# Minibinder variants against a Pelagibacter lysozyme

Target, lysozyme from Candidatus Pelagibacter sp. TMED64: MNRDLVELIKEDEGCRLDMYKDTVNVWTIGYGHNLEEGIDQETAEFILSRDLEKHASELDRHKPKWRELPDNVQLVVLSMQFNMGWNRFSKFVKFWEAIENRSWAEAGRQMENSKWWNQVKTRGPKLRKILEESVEI

Starting design, an 80-residue minibinder: SEEDRRELGELRNYYFILLAKVLSRRLRGASPGEREKIIARIESLRARTERLEARSPALRPEAEALRRKVERLIAKARAQ

Co-folded model of the target and the binder:
């Protein structure tokens, strides 16, 4: 990487961490990145990795024993956290009680008995099947 | 190091992404081409995990635990 060019561009473009319109009315972020051109797969996966890290950290703060759950259960819990965030996910009181009691079938019923279930279409049933697979193993 | 700990977190997240793919394929059935693509991605994850395990004495126990999970995932994907 040309270090002098990188520093010149950073100085000229500045860094905005929120979406903004540049001088020619183009949606922009960071060091002059044109959001209207989209992003490539590698960039999308990097963003996903950072977002997953944030959501896993939220679970560490509020439900630290979640990492002791079976891997398929951790997957389901992290996926639900990623989808709705902690403010919504924390309100799943009966679901969390079922998870903490390792009652996977009951946790699955509580997933179905939620507003979230009706909003996510095929994701809910898919995650429930993954969750209940661990009960059979 | 903080950079190594950040990478460990990224590898754990990638493990969950691939776990989701393996379990989803098991539930729905999938083409042979999809299976080989998933296995190739798990092998890449294993290689990254092994490199972190080798270079980071402080994280070696955690990296080893993840590597063992990744190896079990490869076996599960191949058994499909």
């Amino acid at each position: 990487m040309n270090r002098d060019l990188v520093e010149l561009i950073k100085e000229d473009e500045g860094c905005r961490l929120d979406m903004y319109k540049d001088t020619v009315n183009v949606w922009t972020i960071g060091y002059g990145h044109n959001l209207e051109e989209g992003i490539d797969q590698e960039t999308a996966e990097f963003i996903l990795s950072r977002d997953l890290e944030k959501h896993a950290s939220e679970l560490d703060r509020h439900k630290p024993k979640w990492r002791e759950l079976p891997d398929n259960v951790q997957l389901v819990v992290l996926s639900m956290q990623f989808n709705m965030g902690w403010n919504r996910f924390s309100k799943f009181v009966k679901f969390w009680e079922a998870i903490e009691n390792r009652s996977w079938a009951e946790a699955g019923r509580q997933m179905e008995n939620s507003k979230w279930w009706n909003q996510v279409k095929t994701r809910g049933p898919k995650l429930r099947k993954i969750l209940e697979e661990s009960v059979e193993i | 190091s903080e950079e190594d700990r950040r990478e460990l977190g990224e590898l754990r997240n990638y493990y969950f992404i691939l776990l989701a793919k393996v379990l989803s394929r098991r539930l729905r059935g999938a083409s042979p081409g999809e299976r080989e693509k998933i296995i190739a991605r798990i092998e890449s994850l294993r290689a990254r995990t092994e490199r972190l395990e080798a270079r980071s004495p402080a994280l070696r126990p955690e990296a080893e635990a993840l590597r063992r999970k990744v190896e079990r995932l490869i076996a599960k994907a191949r058994a499909q």

The site was a mostly helical surface where the target's Leu48, Leu52, Leu75 and Ile130 lay among charged residues such as Asp71 and Lys126. The binder met it mainly through helix 1, with a further contact from helix 3. All structures and outcomes here were computed, and none was measured. Each variant was compared with its parent, the best design up to that point.

## 1. Glu10→Tyr

Glu10→Tyr in helix 1 was predicted to be harmless. The glutamate had only grazed the target's Phe46 and Ser49. Tyrosine rested against Ser49, and the binder's Asn13 gained a hydrogen bond to that residue's backbone, but this brought no net advantage and the parent stayed.

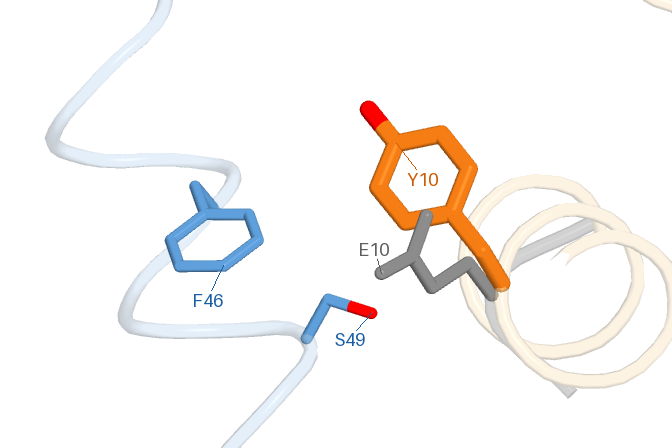
Glu10→Tyr beside target Phe46 and Ser49, with the old side chain gray, the new one orange and target residues blue. These views use one predicted model apiece and draw its polar contacts as dashes; the description keeps to bonds found in a majority of the models.

## 2. Glu10→Lys

Glu10→Lys left predicted binding about the same and was not kept. Lysine just reached the target's Ser49, and the same hydrogen bond from binder Asn13 appeared. Tolerance of either charge or a ring suggested that position 10 was peripheral.

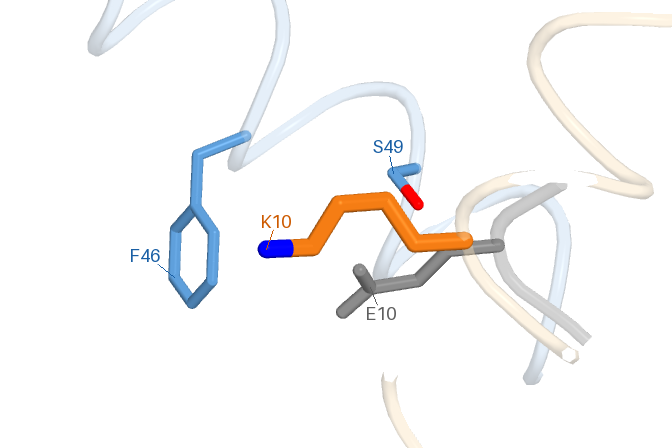
Glu10→Lys with target Phe46 and Ser49.

## 3. Asn13→Ile

Asn13→Ile was predicted to impair binding severely. Asparagine had lain against the target's Leu52, whereas the variant could not be placed reliably on the target. A hydrophobic partner for leucine might seem suitable, but isoleucine branches close to the backbone and may have lacked room.

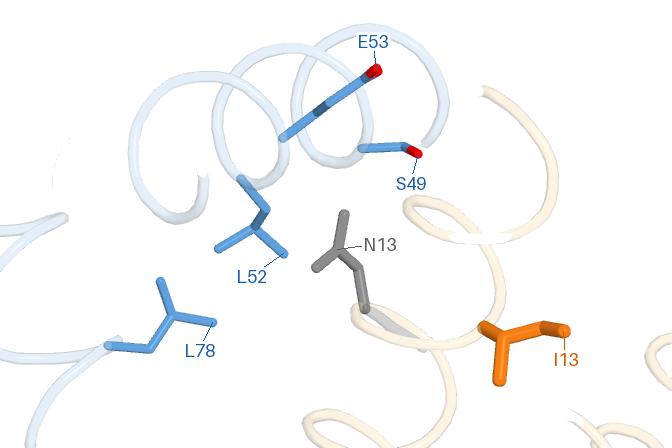
Asn13→Ile laid onto the parent's pose, with target Ser49, Leu52, Glu53 and Leu78.

## 4. Lys69→Arg

Lys69→Arg in helix 3 was predicted to stabilize the complex, and the variant became the parent. Lysine had both packed against the target's Asp71 and formed a salt bridge with it; arginine retained the bridge. Its guanidinium group offers more hydrogen-bond donors and may have met the carboxylate better, although the contacts alone did not explain the gain.

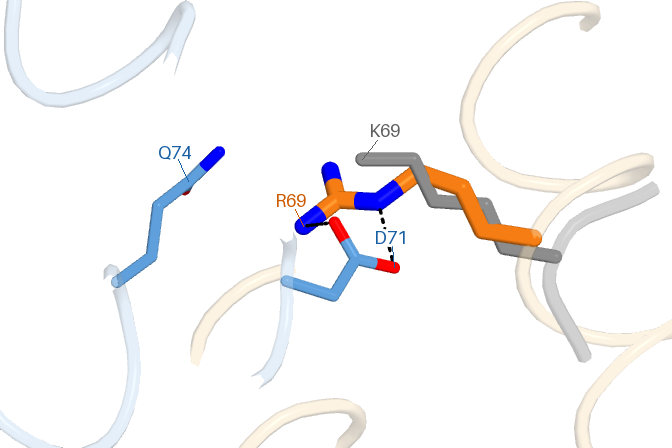
Lys69→Arg with target Asp71 and Gln74.

## 5. Phe16→Gln and Ile17→Tyr

With Phe16→Gln and Ile17→Tyr together, the binder was predicted to bind far more weakly. Phe16 had covered the target's Gln74, Leu75 and Leu78, and Ile17 its Leu48 and Leu52. The variant had no dependable docked position. Putting a polar amide and a bulky phenol on this leucine-rich patch probably spoiled the fit, but their separate effects were unknown.

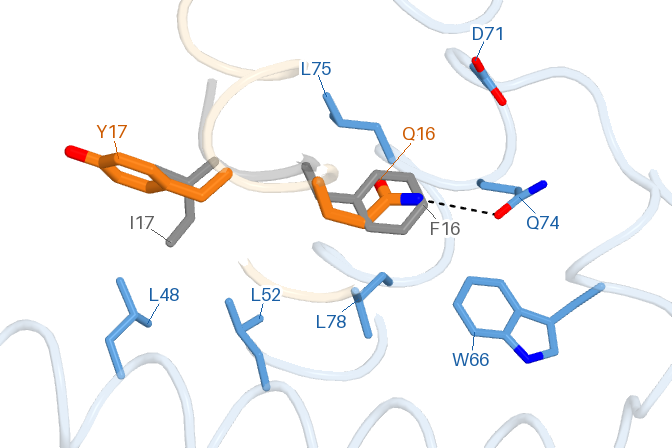
Phe16→Gln and Ile17→Tyr with target Leu48, Leu52, Trp66, Asp71, Gln74, Leu75 and Leu78.

## 6. Leu23→Phe

The Leu23→Phe variant was inferior by the score and was dropped. Leucine had packed against the target's Ile130, and the ring additionally reached Asn72, Leu75 and Glu133. Other helix 1 residues gained contacts too. The wider footprint did not account for the loss, though crowding a ring against polar side chains may have carried a cost.

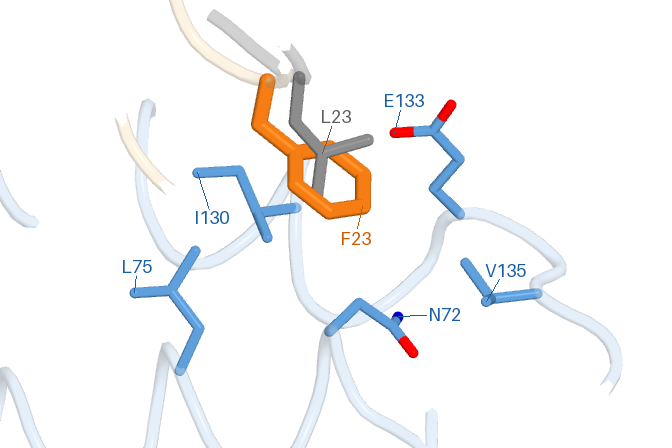
Leu23→Phe with target Asn72, Leu75, Ile130, Glu133 and Val135.

## 7. Asn13→Gly

Asn13→Gly was predicted to improve binding greatly and was carried forward. Where asparagine had pressed on the target's Leu52, glycine barely brushed Ser49 and Leu52. Its neighbours gained contacts: binder Glu10 with target Phe46, Tyr14 with Glu45, and Phe16 with Trp66. Removing the side chain apparently let helix 1 settle closer, outweighing glycine's usual cost to helix stability.

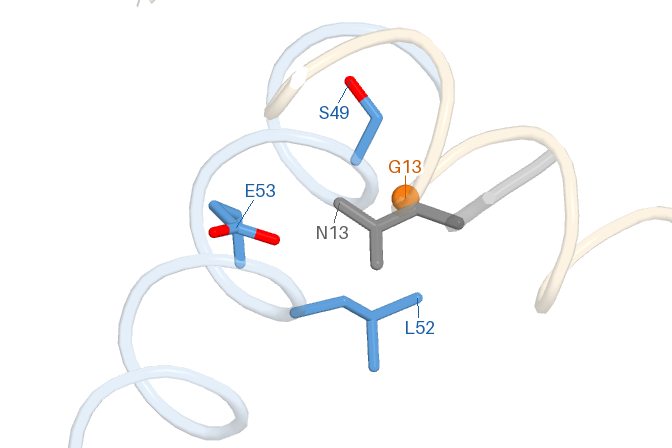
Asn13→Gly with target Ser49, Leu52 and Glu53.

## 8. Leu19→Pro

Leu19→Pro was predicted to be very harmful. Leucine had sat against the target's Asp71 and Leu75, and without it no convincing complex emerged. Proline lacks a backbone amide hydrogen, so it probably distorted the main binding helix as well as removing that packing.

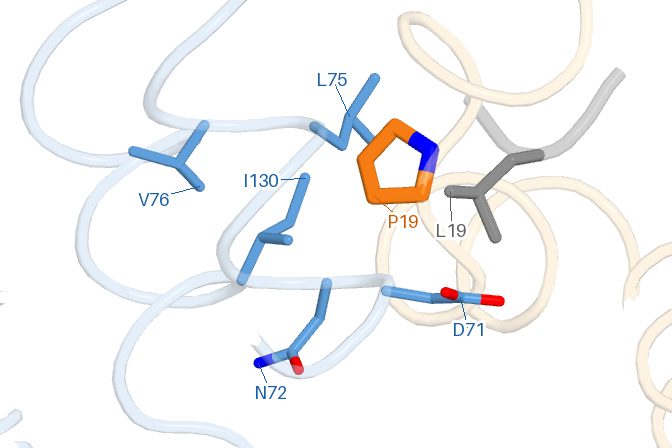
Leu19→Pro laid onto the parent's pose, with target Asp71, Asn72, Leu75, Val76 and Ile130.

## 9. Gly13→Asp and Leu19→Ile

Combining Gly13→Asp with Leu19→Ile was predicted to destabilize the complex sharply. Gly13 had lain near the target's Ser49 and Leu52, and Leu19 against Asp71 and Leu75, but the variant's placement was uncertain. Aspartate restored bulk and added charge at an apparently tight spot, while isoleucine changed the shape of a packing residue. Either could have been responsible.

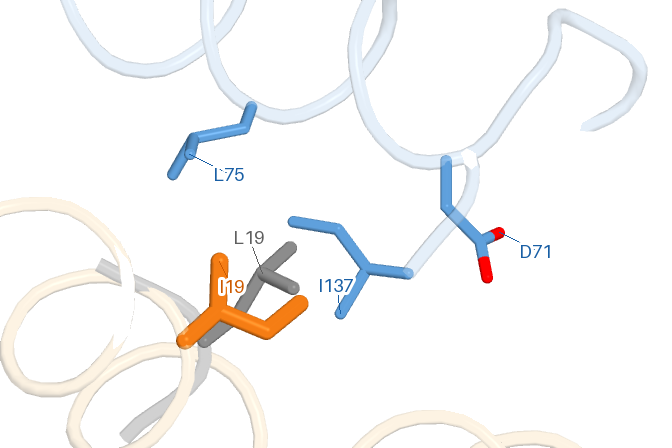
Leu19→Ile with target Asp71, Leu75 and Ile137.

## 10. Ser24→His

Ser24→His in helix 1 made little difference to predicted binding, so serine stayed. It had no consistent target contact in this parent, and histidine only skimmed the target's Lys126. Binder Tyr14 also picked up target Phe46, to no evident benefit.

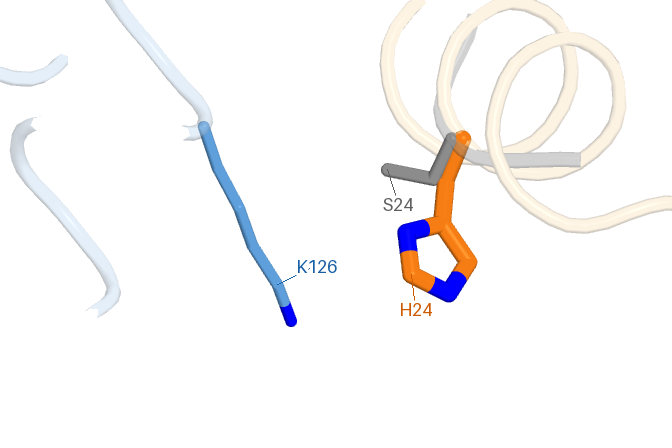
Ser24→His with target Lys126.

## 11. Arg12→Val and Gly13→Glu

The variant carrying Arg12→Val and Gly13→Glu was far inferior by the score. Valine removed a positive charge near the target's Arg67 but made no lasting contact, and glutamate hardly touched target Leu52. Binder Phe16 gained target Asp71, but Glu10 lost Phe46, and Tyr14 lost Glu45 and Ser49. This suggested that filling position 13 displaced the helix, although valine's share could not be separated.

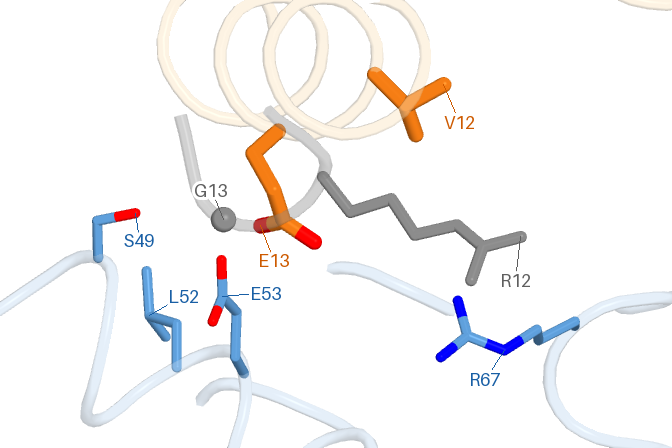
Gly13→Glu and Arg12→Val with target Ser49, Leu52, Glu53 and Arg67.

## 12. Ala20→Asp and Lys76→Ile

Ala20→Asp in helix 1 and Lys76→Ile in helix 3 were together predicted to be helpful, and both entered the parent. Aspartate kept alanine's contact with the target's Leu75 and added a salt bridge to Lys126. Lys76 had only grazed the target's Val135 and Glu136, whereas isoleucine made a hydrophobic contact with its terminal Ile137. Both changes were chemically plausible gains, but neither was tested alone.

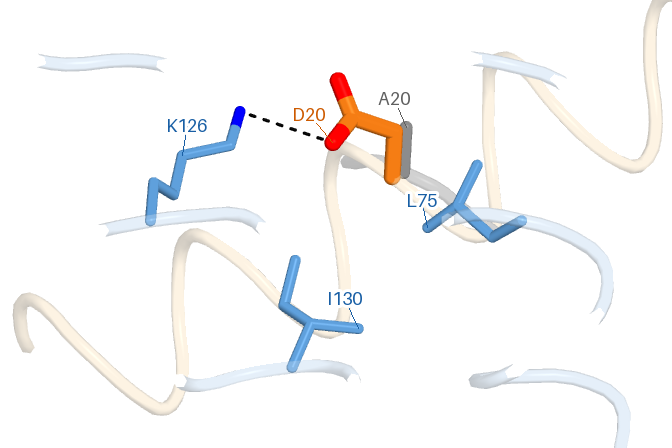
Ala20→Asp with target Leu75, Lys126 and Ile130.

## 13. Gly13→Leu

Gly13→Leu was predicted to impair binding heavily. Leucine packed against the target's Leu52 and Glu53, but binder Arg6 lost target Arg50, Glu10 lost Phe46, and Tyr14 lost Glu45. This single mutation supported the inference that a side chain at position 13 propped the helix away, giving up broader packing for a local contact.

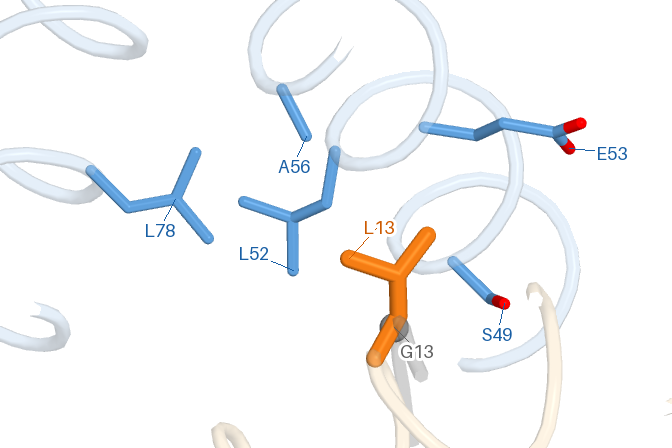
Gly13→Leu with target Ser49, Leu52, Glu53, Ala56 and Leu78.

## 14. Asp20→Trp

Asp20→Trp was predicted to be harmless but offered no gain, and aspartate was retained. The salt bridge to the target's Lys126 disappeared, as did a hydrogen bond that binder Ser24 made to it in this parent. The indole instead spread over target Leu75, Lys126 and Ile130, and this packing may have compensated.

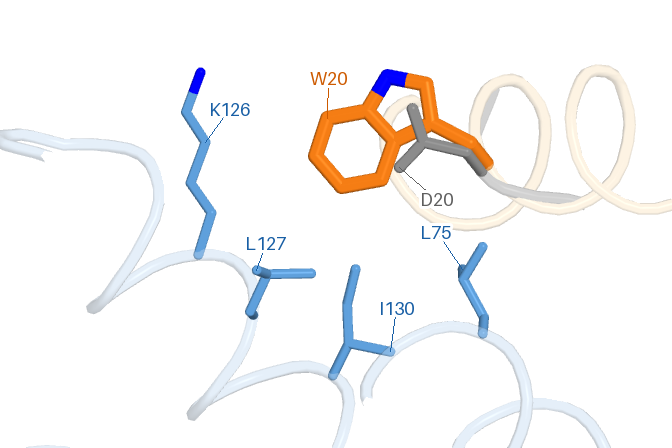
Asp20→Trp with target Leu75, Lys126, Leu127 and Ile130.

## 15. Asp20→Ile

After Asp20→Ile, the binder was predicted to bind much more weakly. Isoleucine kept the contact with the target's Leu75 but had neither aspartate's salt bridge nor tryptophan's reach. Since alanine had also lacked both in earlier parents, an awkward fit of the β-branched side chain may have added to the loss.

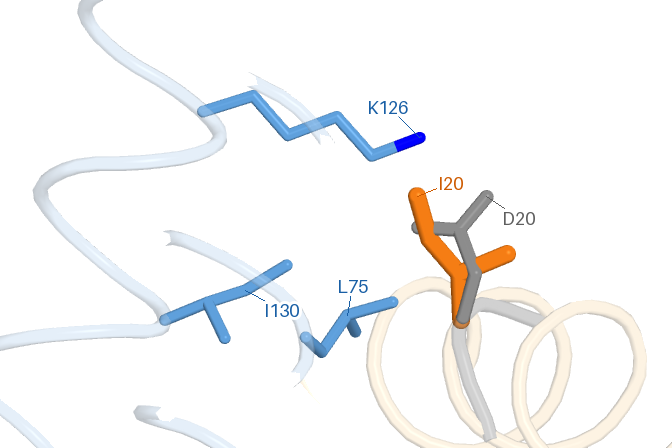
Asp20→Ile with target Leu75, Lys126 and Ile130.

## 16. Ile76→Leu

Ile76→Leu was predicted to be neutral, leaving the parent unchanged. Both residues packed against the target's Ile137, which suggested that this contact was insensitive to where the side chain branched.

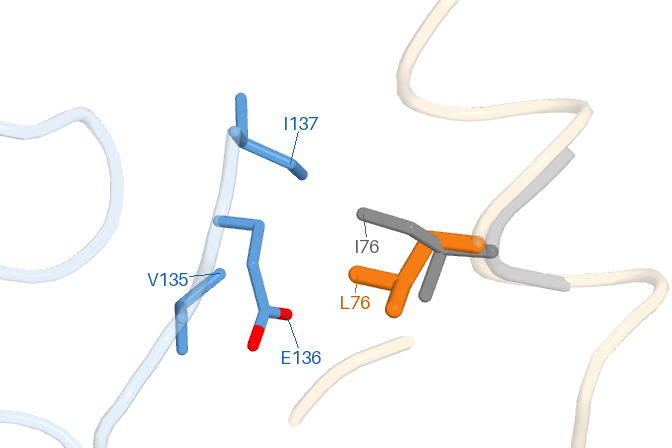
Ile76→Leu with target Val135, Glu136 and Ile137.

## Final design

The best design came from variant 12 and carried Asn13→Gly, Ala20→Asp, Lys69→Arg and Lys76→Ile. It was far superior to the start by the score, and its interface was predicted with confidence.

Final sequence: SEEDRRELGELRGYYFILLDKVLSRRLRGASPGEREKIIARIESLRARTERLEARSPALRPEAEALRRRVERLIAIARAQ

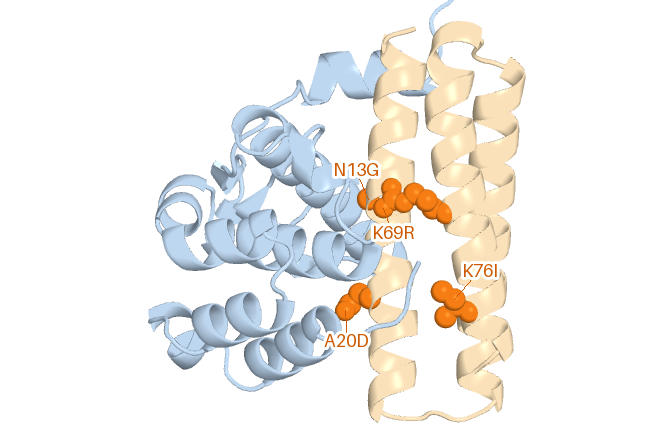
The final complex, with the target pale blue, the binder pale orange and side chains that differ from the start as orange spheres.

## What the target wants from a binder

The predictions favored an unbroken helix 1 lying close against the target's hydrophobic surface. Binder Phe16 covered target Trp66, Leu75 and Leu78, Ile17 met Leu48 and Leu52, Leu19 met Leu75, and Leu23 met Ile130. Glycine was the preferred residue at position 13, apparently because it left room for this approach.

Around that core, the predictions favored Arg69, which paired with target Asp71 and, in the final model, hydrogen-bonded to Gln74. Binder Tyr15 also hydrogen-bonded to Asp71, and Lys21 and Arg41 formed salt bridges with target Glu45, though these three were never varied. Position 20 suited a residue that engaged target Lys126, through aspartate's charge or tryptophan's broad face. Position 76 accepted isoleucine or leucine against target Ile137, and positions 10 and 24 tolerated the substitutions tried.

The predictions argued against bulk at position 13, proline at 19, isoleucine at 20, phenylalanine at 23, and replacing Phe16 and Ile17 together with more polar residues. Extra contacts at one position were no guarantee of tighter predicted binding, especially when neighbouring residues lost theirs.